Biochemist: Our target is the copper chaperone PCu(A)C from an unclassified Campylobacter, and the binder is a 66-residue minibinder.
Target sequence: MKRIILAFLSCVILGFAHEHIHSKDQGLISDFALNNGSIIIENAYILQTPPNRKNTAIFLSIYNNTDKDIALIKATSNLTQKVELHTHAHSHMQAVDKIVIKAHSKATLQSGGDHIMLFDTNVNENTQTHLELYFDNKEKIILENLPSKSLVTK
Starting binder, our initial template: QLTKKKIEKYFKLAKKIAEELKKEKKKKGAKLSDFYEKFKKIAEAYGVPDFYVDEAFFDFKKELKK

Backbone model:
């Protein structure tokens, strides 16, 4: 009796979540990952520039596999000299000096949240994108050939 | 079902709204968060992601400083 009820609730919850993801969430999936032991990057991609726009973003997650808080303090790219770290504060994006990742924790850079902003660039499916990430523990992570993803469904 | 045409229509409409809101910028009690909500409601109608709302609002903030 209890097991059947729990299974029914799980099916309802999973069914609702599945439909919600398909009908509402336009999140993109990327296989790009890099693990240097201390820092793990996952689901990294650059968004293709929308029509008639000149700016885009890189989204990814950062797992801090160390016993100390670290911060992402700088990002650079081959695509442009104008790269900024952004957060979502007071209902809109703002440039920040750093993104903190607590010890043994993950920070997710995503649409509507923290992200890496690139200005004055045009990204399409053929663009070769490299990204360098600098952390306050003096680590540097090089991400080569980021997938270029489109929000346009076809 | 996000298409290039929907994205273009969003940014075009957002620009028109930005021009209207610029005329209201000196109204008493107006907050940036209230203006942001207008861009977000348009985005929901067009199915565009929050990042495009942020881009449109960023452009609006730049126009306010002119």
């Amino acid at each position: 009796m209890k097991r059947i009820i729990l299974a029914f609730l799980s099916c309802v919850i999973l069914g609702f979540a599945h439909e919600h993801i398909h009908s509402k969430d336009q999140g993109l999936i990327s296989d790009f990952a890099l693990n240097n032991g201390s820092i793990i990057i996952e689901n990294a991609y650059i968004l293709q520039t929308p029509p008639n726009r000149k700016n885009t973003a890189i989204f990814l997650s950062i797992y801090n596999n160390t016993d100390k808080d670290i911060a992402l303090i700088k990002a650079t790219s081959n695509l442009t000299q104008k790269v900024e770290l952004h957060t979502h504060a007071h209902s809109h994006m703002q440039a920040v000096d750093k993104i903190v990742i607590k010890a043994h924790s993950k920070a997710t850079l995503q649409s509507g949240g923290d992200h890496i902003m690139l200005f004055d660039t045009n990204v399409n499916e053929n663009t070769q994108t490299h990204l360098e990430l600098y952390f306050d523990n003096k680590e540097k992570i090089i991400l080569e050939n980021l997938p270029s993803k489109s929000l346009v469904t076809k | 079902q996000l298409t290039k045409k929907k994205i273009e229509k969003y940014f075009k409409l957002a620009k028109k709204i930005a021009e209207e809101l610029k005329k209201e910028k000196k109204k008493k009690g107006a907050k940036l968060s209230d203006f942001y909500e207008k861009f977000k409601k348009i985005a929901e109608a067009y199915g565009v992601p929050d990042f495009y709302v942020d881009e449109a609002f960023f452009d609006f903030k730049k126009e306010l400083k002119k």
Every structure and every outcome we discuss is computed, not measured: each reported effect rests on how a structure prediction model scores the interface. With that said, take Leu2Val, a swap in the binder's N-terminal loop. How does it fare?

Structural biologist: Leu2Val is predicted to be advantageous, so the template now carries Val2. Leu2 rests against the target's Leu151 and shares a backbone-to-backbone hydrogen bond with Thr153. Val2 pairs through its backbone with both Leu151 and Thr153, and its side chain moves to Val152. Nearby, Gln1 now touches Thr153, Ile7 touches Val152, and Lys4 gains a backbone pairing with Thr153. Perhaps the smaller side chain lets the two chains run closer together here.

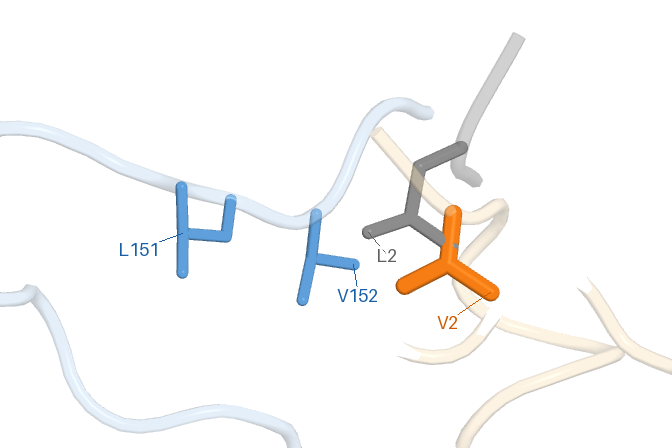
Leu2Val, with the old binder side chain in gray, the new one in orange, and the target's Leu151 and Val152 in blue. Only one of the repeated predictions is pictured each time, with dashes for its possible hydrogen bonds; the description keeps to bonds found in a majority of the models.

Biochemist: Next, Tyr52His, on helix 3 of the binder.

Structural biologist: This candidate ranks far lower than the template, which stays as it is. Tyr52 lies against the target's Pro50 and Leu151. With His52 the model no longer places the binder reliably, so there are no new contacts to interpret. A plausible reason is that histidine is smaller and more polar than tyrosine, and so a poorer partner for a proline and a leucine.

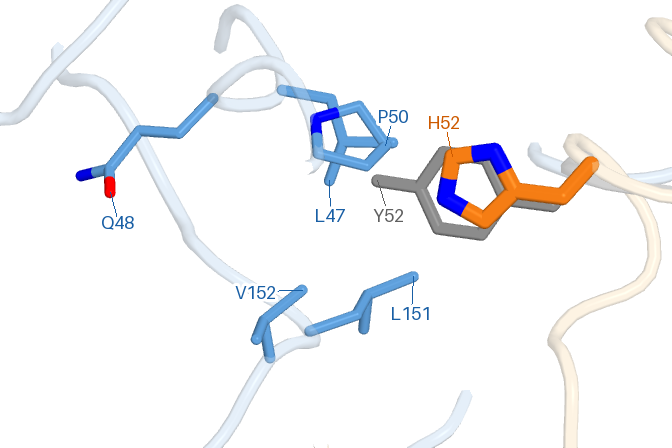
Tyr52His, shown with the target's Leu47, Gln48, Pro50, Leu151 and Val152.

Biochemist: What about Leu32His, on helix 2?

Structural biologist: The model sees almost no difference, and Leu32 stays in the template. Leu32 has only a marginal contact with the target's His92, and His32 has no lasting one. Some contacts on helix 3 also disappear: Asp50 with Gly112, and Phe51 with Ser111 and His115. Since the ranking hardly moves, position 32 probably contributes little.

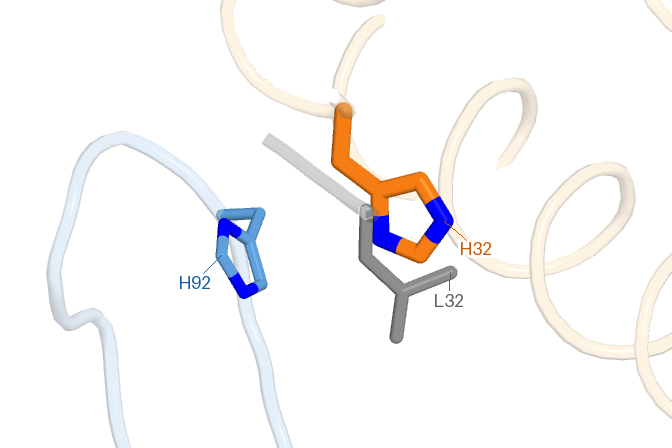
Leu32His, shown with the target's His92.

Biochemist: Phe58Tyr, then, on helix 3.

Structural biologist: It is tolerated, by the model, with no real gain or loss, so Phe58 remains. Phe58 sits against the target's His86, Met93 and Phe119, and Tyr58 keeps all three. Tyr36 of the binder also picks up a hydrogen bond to the backbone of Ser91. The likely reason for the tie is that tyrosine preserves the aromatic ring.

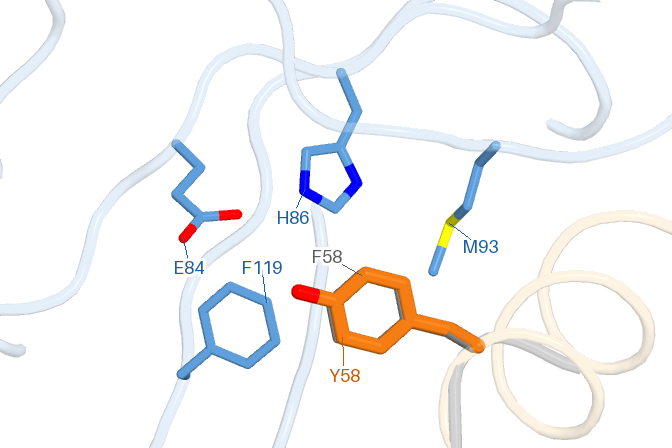
Phe58Tyr, shown with the target's Glu84, His86, Met93 and Phe119.

Biochemist: And Phe58Asp, at the same position?

Structural biologist: Phe58Asp is expected to be a weaker binder than the template, so it is not adopted. Of the three target neighbors, Asp58 keeps only Met93, losing His86 and Phe119. Ile7 also loses its contact with Val152. A small, charged side chain is presumably a poor match for a site lined by methionine and phenylalanine.

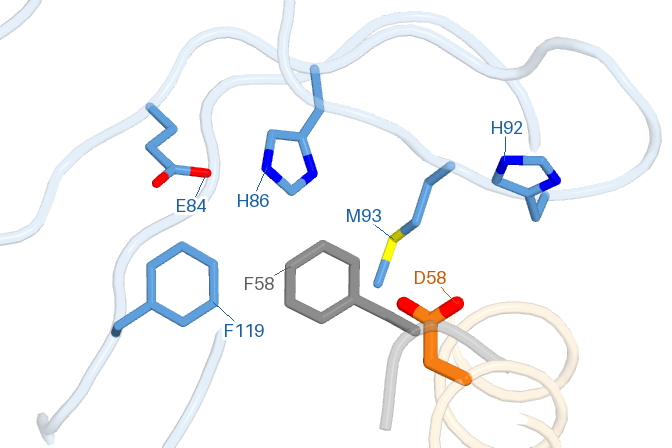
Phe58Asp, shown with the target's Glu84, His86, His92, Met93 and Phe119.

Biochemist: Back to the N-terminal loop for Thr3Ser.

Structural biologist: That swap leaves the predicted ranking about level, and Thr3 is retained. Thr3 only grazes the target's Val152, Thr153 and Lys154; Ser3 grazes the first two. Both side chains are small and polar, which fits the lack of effect.

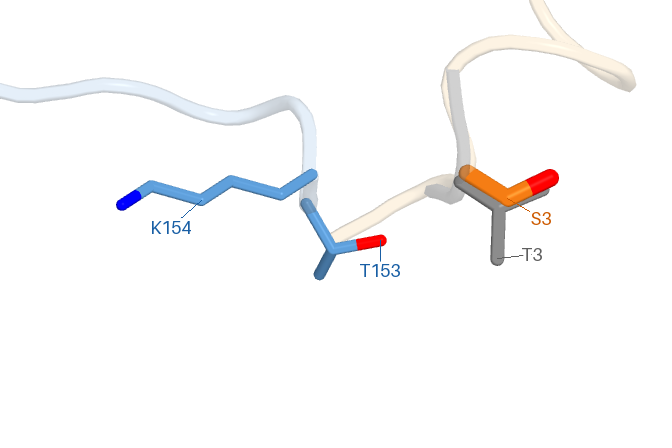
Thr3Ser, shown with the target's Thr153 and Lys154.

Biochemist: The next candidate combines four swaps: Val2Thr in the loop, Ile7Met and Phe11Ala on helix 1, and Asp50Asn on helix 3.

Structural biologist: Together they are predicted to be severely damaging, and none is carried forward. In the template, Val2 pairs with Leu151 and Thr153 and touches Val152, Ile7 also meets Val152, Phe11 lies on Arg53, and Asp50 contacts Gly112. The model gives no trustworthy placement for the variant, so the replacements cannot be compared contact by contact. Losing the large aromatic Phe11 may matter, but this candidate cannot divide the blame among the four.

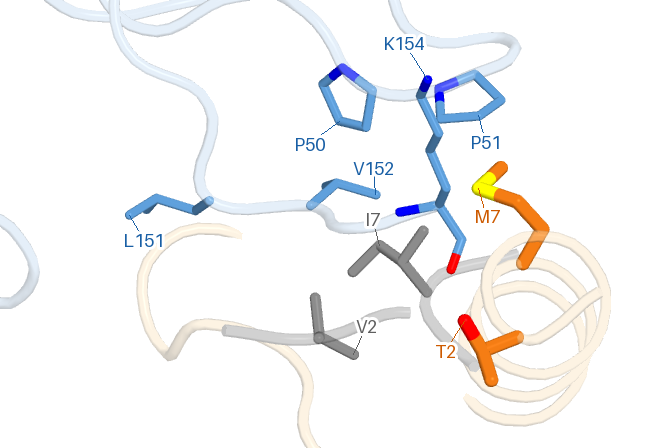
Ile7Met and Val2Thr, with the variant laid onto the earlier design's pose and the target's Pro50, Pro51, Leu151, Val152 and Lys154 shown.

Biochemist: Phe11Ile changes position 11 by itself. What does the model say?

Structural biologist: It ranks far below the template, so Phe11 stays. Ile11 still touches the target's Arg53, as Phe11 does. Glu55 gains a hydrogen bond to Asn55, while Ile7 loses Val152 and Phe51 loses Ser111. Those changes look too small to account for such a large drop. One possible factor is the lost aromatic ring, which can interact favorably with arginine's positive charge.

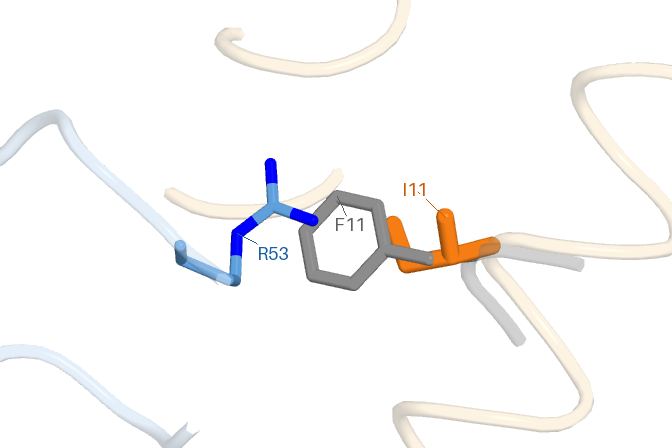
Phe11Ile, shown with the target's Arg53.

Biochemist: Now Gln1Trp, at the very start of the binder.

Structural biologist: Gln1Trp is less likely to bind, by the model, and Gln1 is kept. Both residues touch the target's Leu151 and Thr153, so the local contacts look alike. The losses are on helix 3, where Asp50 leaves Gly112 and Phe51 leaves Ser111 and His115. The bulk of tryptophan may disturb how the binder settles, though the contacts don't prove it.

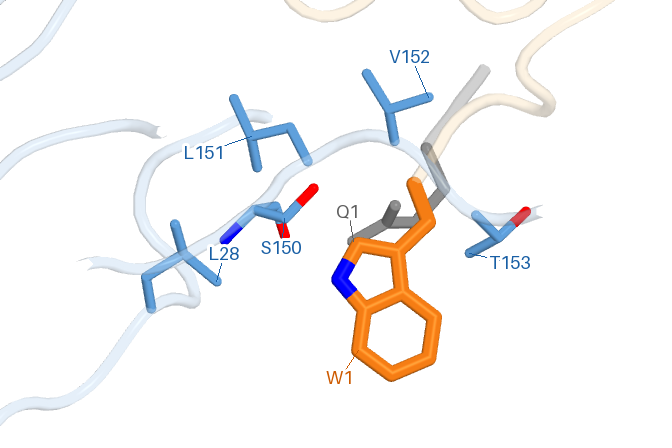
Gln1Trp, shown with the target's Leu28, Ser150, Leu151, Val152 and Thr153.

Biochemist: Position 58 again, this time Phe58His.

Structural biologist: The outcome is roughly a tie, and the template keeps Phe58. His58 holds on to the target's Met93 and Phe119 but gives up His86. Elsewhere, Tyr36 reaches His88 and Glu55 hydrogen-bonds to Asn55. Histidine is still aromatic, which may be why it is tolerated.

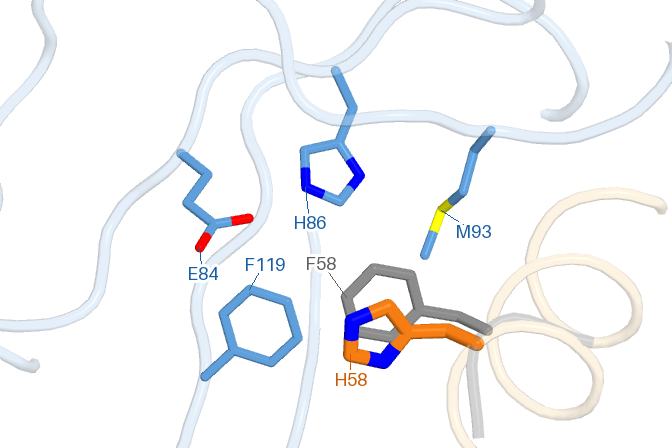
Phe58His, shown with the target's Glu84, His86, Met93 and Phe119.

Biochemist: And Phe58Trp?

Structural biologist: This one ranks higher than the template and replaces it, so Trp58 is carried forward along with Val2. Trp58 touches the same target residues as Phe58: His86, Met93 and Phe119. Glu55 also gains a hydrogen bond to the target's Asn55. A larger aromatic surface against mostly nonpolar neighbors is the likeliest benefit.

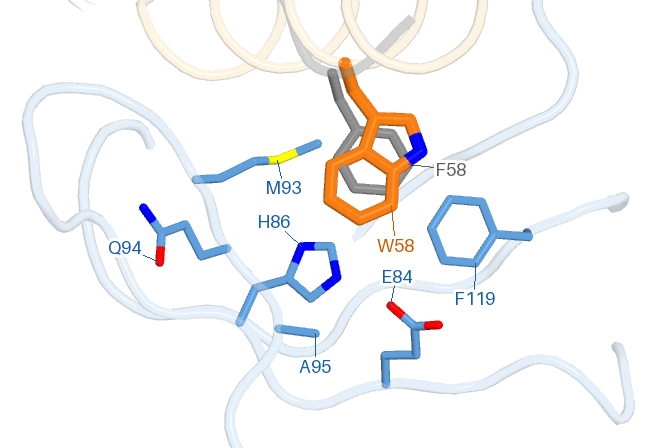
Phe58Trp, shown with the target's Glu84, His86, Met93, Gln94, Ala95 and Phe119.

Biochemist: On that template, consider Gln1His.

Structural biologist: No meaningful change is predicted, and Gln1 stays. His1 keeps the contacts with Leu151 and Thr153, and its side chain adds a hydrogen bond to the backbone of the target's Ser150. That extra bond seems to be worth little, perhaps because this end of the binder is easily reached by water.

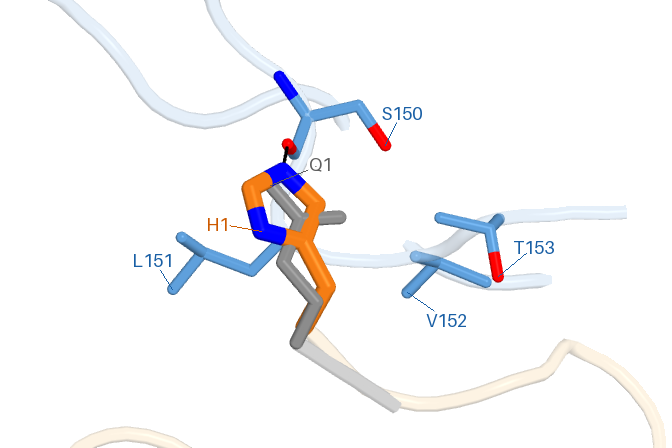
Gln1His, shown with the target's Ser150, Leu151, Val152 and Thr153.

Biochemist: Then Tyr36His, on helix 2.

Structural biologist: Tyr36His is expected to bind about as well as the template, which is left unchanged. Tyr36 lies against the target's Ser91 and His92. His36 does the same and adds a side-chain hydrogen bond to the backbone of Ser91. Both are aromatic and able to hydrogen-bond, so a near tie is reasonable.

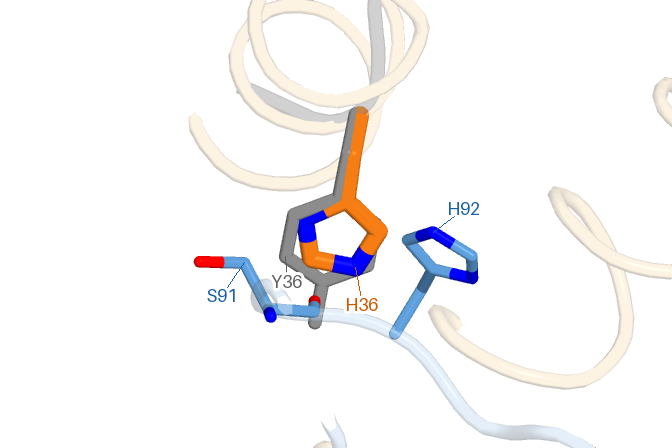
Tyr36His, with the old binder laid onto the new pose and the target's Ser91 and His92 shown.

Biochemist: Phe51Leu, on helix 3?

Structural biologist: The model predicts heavy damage, and Phe51 is kept. Phe51 touches seven target residues: Leu47, Thr56, Ala57, Phe59, Ser111, His115 and Met117. Its backbone also hydrogen-bonds to Ser111. Leu51 retains only Leu47 and Ala57. New contacts appear from Leu32 to His92, Tyr36 to His88 and Glu55 to Asn55, but Val2, Glu8 and Tyr36 each lose one. Leucine is probably too small, and lacks the flat ring, to fill this pocket.

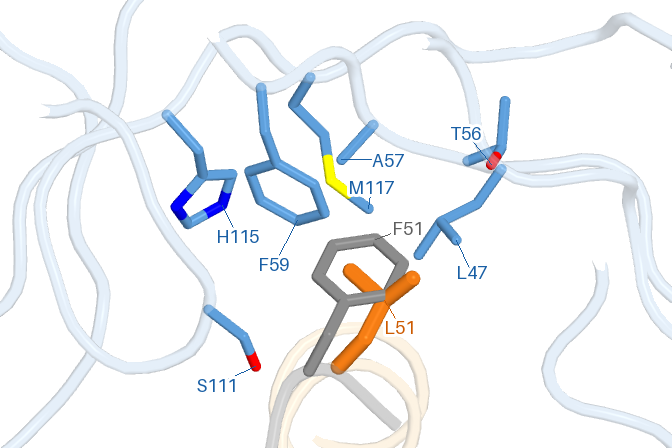
Phe51Leu, shown with the target's Leu47, Thr56, Ala57, Phe59, Ser111, His115 and Met117.

Biochemist: Another four-swap candidate: Thr3Ser in the loop, Lys4Leu on helix 1, Ala43Gly on helix 2 and Glu55Asp on helix 3.

Structural biologist: As a set they are predicted to be advantageous, and all four join the template. Lys4 contacts the target's Val152 and Lys154; Leu4 contacts Pro51 and Val152, keeping the backbone pairing with Thr153. Asp55 retains the salt bridge with Arg53 and the hydrogen bond to Asn55, but packs less closely on that arginine. Ser3 still only grazes the target, and position 43 has no lasting contact before or after. Elsewhere, Tyr36 hydrogen-bonds to His88 and Tyr52 to the backbone of Gln48, while Glu8 loses Pro51. Leu4 may help by putting a nonpolar side chain, not a positive one, near Pro51 and Val152, but the gain belongs to the set. Only Thr3Ser has been seen alone, and it made little difference on an earlier template.

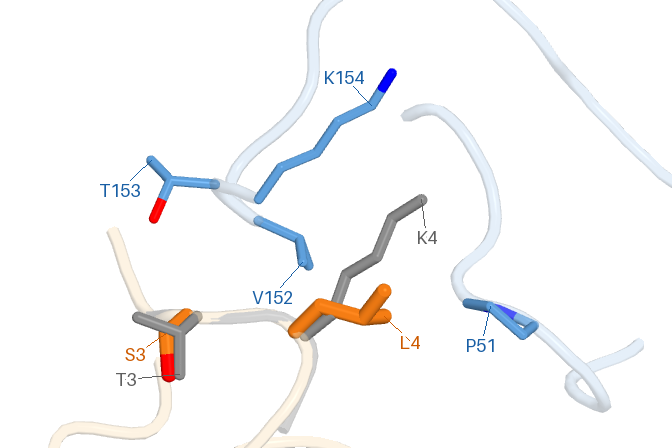
Lys4Leu and Thr3Ser, shown with the target's Pro51, Val152, Thr153 and Lys154.

Biochemist: With those in place, what does Val2Met do?

Structural biologist: It ranks lower, so Val2 remains. Met2 keeps the backbone pairing with Leu151 and Thr153, but its side chain loses Val152. A longer, more flexible side chain seems to suit this spot less well than compact valine.

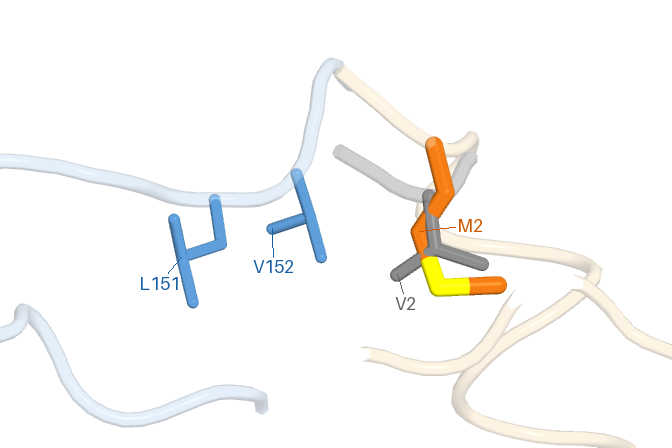
Val2Met, shown with the target's Leu151 and Val152.

Biochemist: Gln1Arg?

Structural biologist: It lands about even with the template by the model, and Gln1 stays. In the current template, the Gln1 side chain hydrogen-bonds to the backbone of Ser150. Arg1 loses that bond but still touches Leu151 and Thr153. Those shared contacts may be enough to hold the ranking steady.

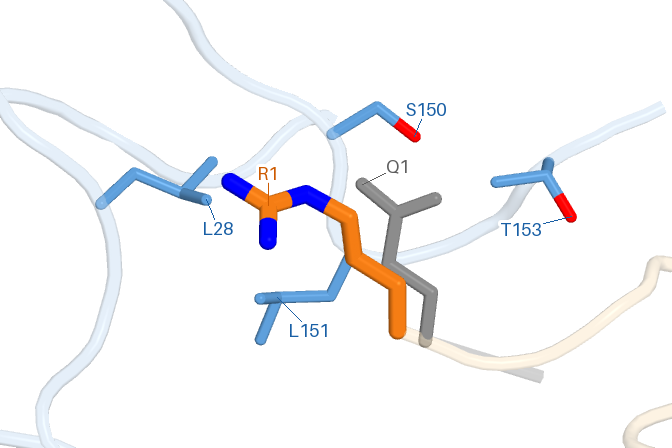
Gln1Arg, shown with the target's Leu28, Ser150, Leu151 and Thr153.

Biochemist: Ala56Val, on helix 3?

Structural biologist: Also tolerated, by the model, without a clear benefit; Ala56 is retained. Either residue makes only a fleeting contact with the target's Arg53. Valine adds a little nonpolar bulk, which gains nothing evident beside a charged arginine.

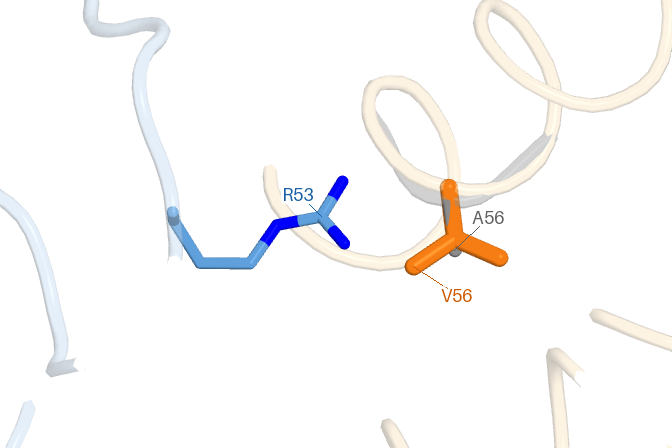
Ala56Val, shown with the target's Arg53.

Biochemist: And Ser3Glu, in the loop?

Structural biologist: The prediction barely shifts, and the template keeps Ser3. Both Ser3 and Glu3 skim the target's Val152 and Thr153. With so little contact, even a new negative charge appears to matter little.

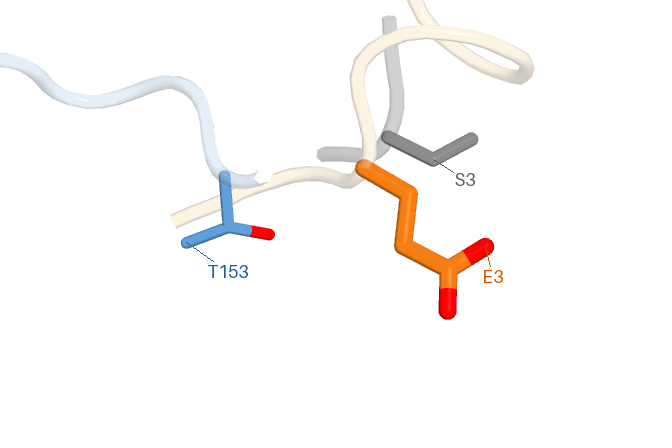
Ser3Glu, shown with the target's Thr153.

Biochemist: Which design is the overall best, then?

Structural biologist: The current template, which differs from the starting binder by Leu2Val, Thr3Ser, Lys4Leu, Ala43Gly, Glu55Asp and Phe58Trp. It ranks far higher than the start, and the model is confident of its interface, though whether it binds in reality is unknown.
Final binder: QVSLKKIEKYFKLAKKIAEELKKEKKKKGAKLSDFYEKFKKIGEAYGVPDFYVDDAFWDFKKELKK

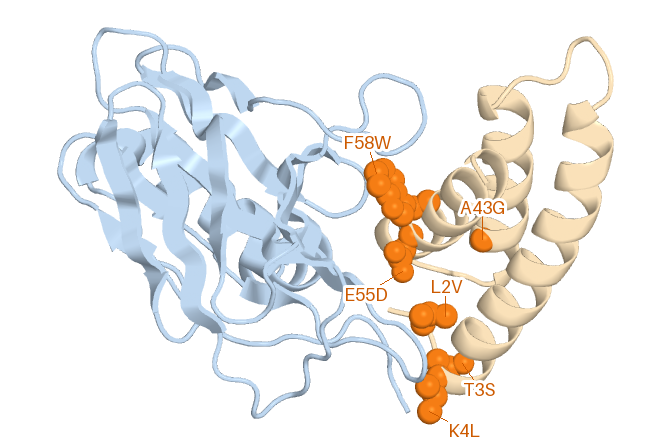
The whole final complex, with the target in pale blue, the binder in pale orange, and the side chains that differ from the start as orange spheres.

Biochemist: So what does this target want from a binder?

Structural biologist: The predictions favor aromatic side chains at the center. Phe51 fills the pocket around Leu47, Phe59 and Met117, and leucine there is heavily penalized. Position 58 accepts Phe, Tyr or His about equally, prefers Trp, and disfavors Asp. Keep Tyr52 against Pro50 and Leu151, and Phe11 against Arg53; His and Ile, respectively, fare far worse there.

At the binder's N-terminus, the model favors a compact nonpolar residue at position 2, with Val ahead of both Leu and Met, next to a backbone that pairs with Leu151 and Thr153. Leu4 looks sensible beside Pro51 and Val152, but its swap was never isolated. The same doubt covers Asp55, although an acidic residue facing Arg53 makes sense by charge.

Other positions are more forgiving. Position 1 takes Gln, His or Arg, but Trp is disfavored. Position 3 takes Thr, Ser or Glu, position 36 takes Tyr or His, and positions 32 and 56 showed little effect in the single swaps tried. Above all, the predictions advise against shrinking the buried aromatics or placing a charge at position 58.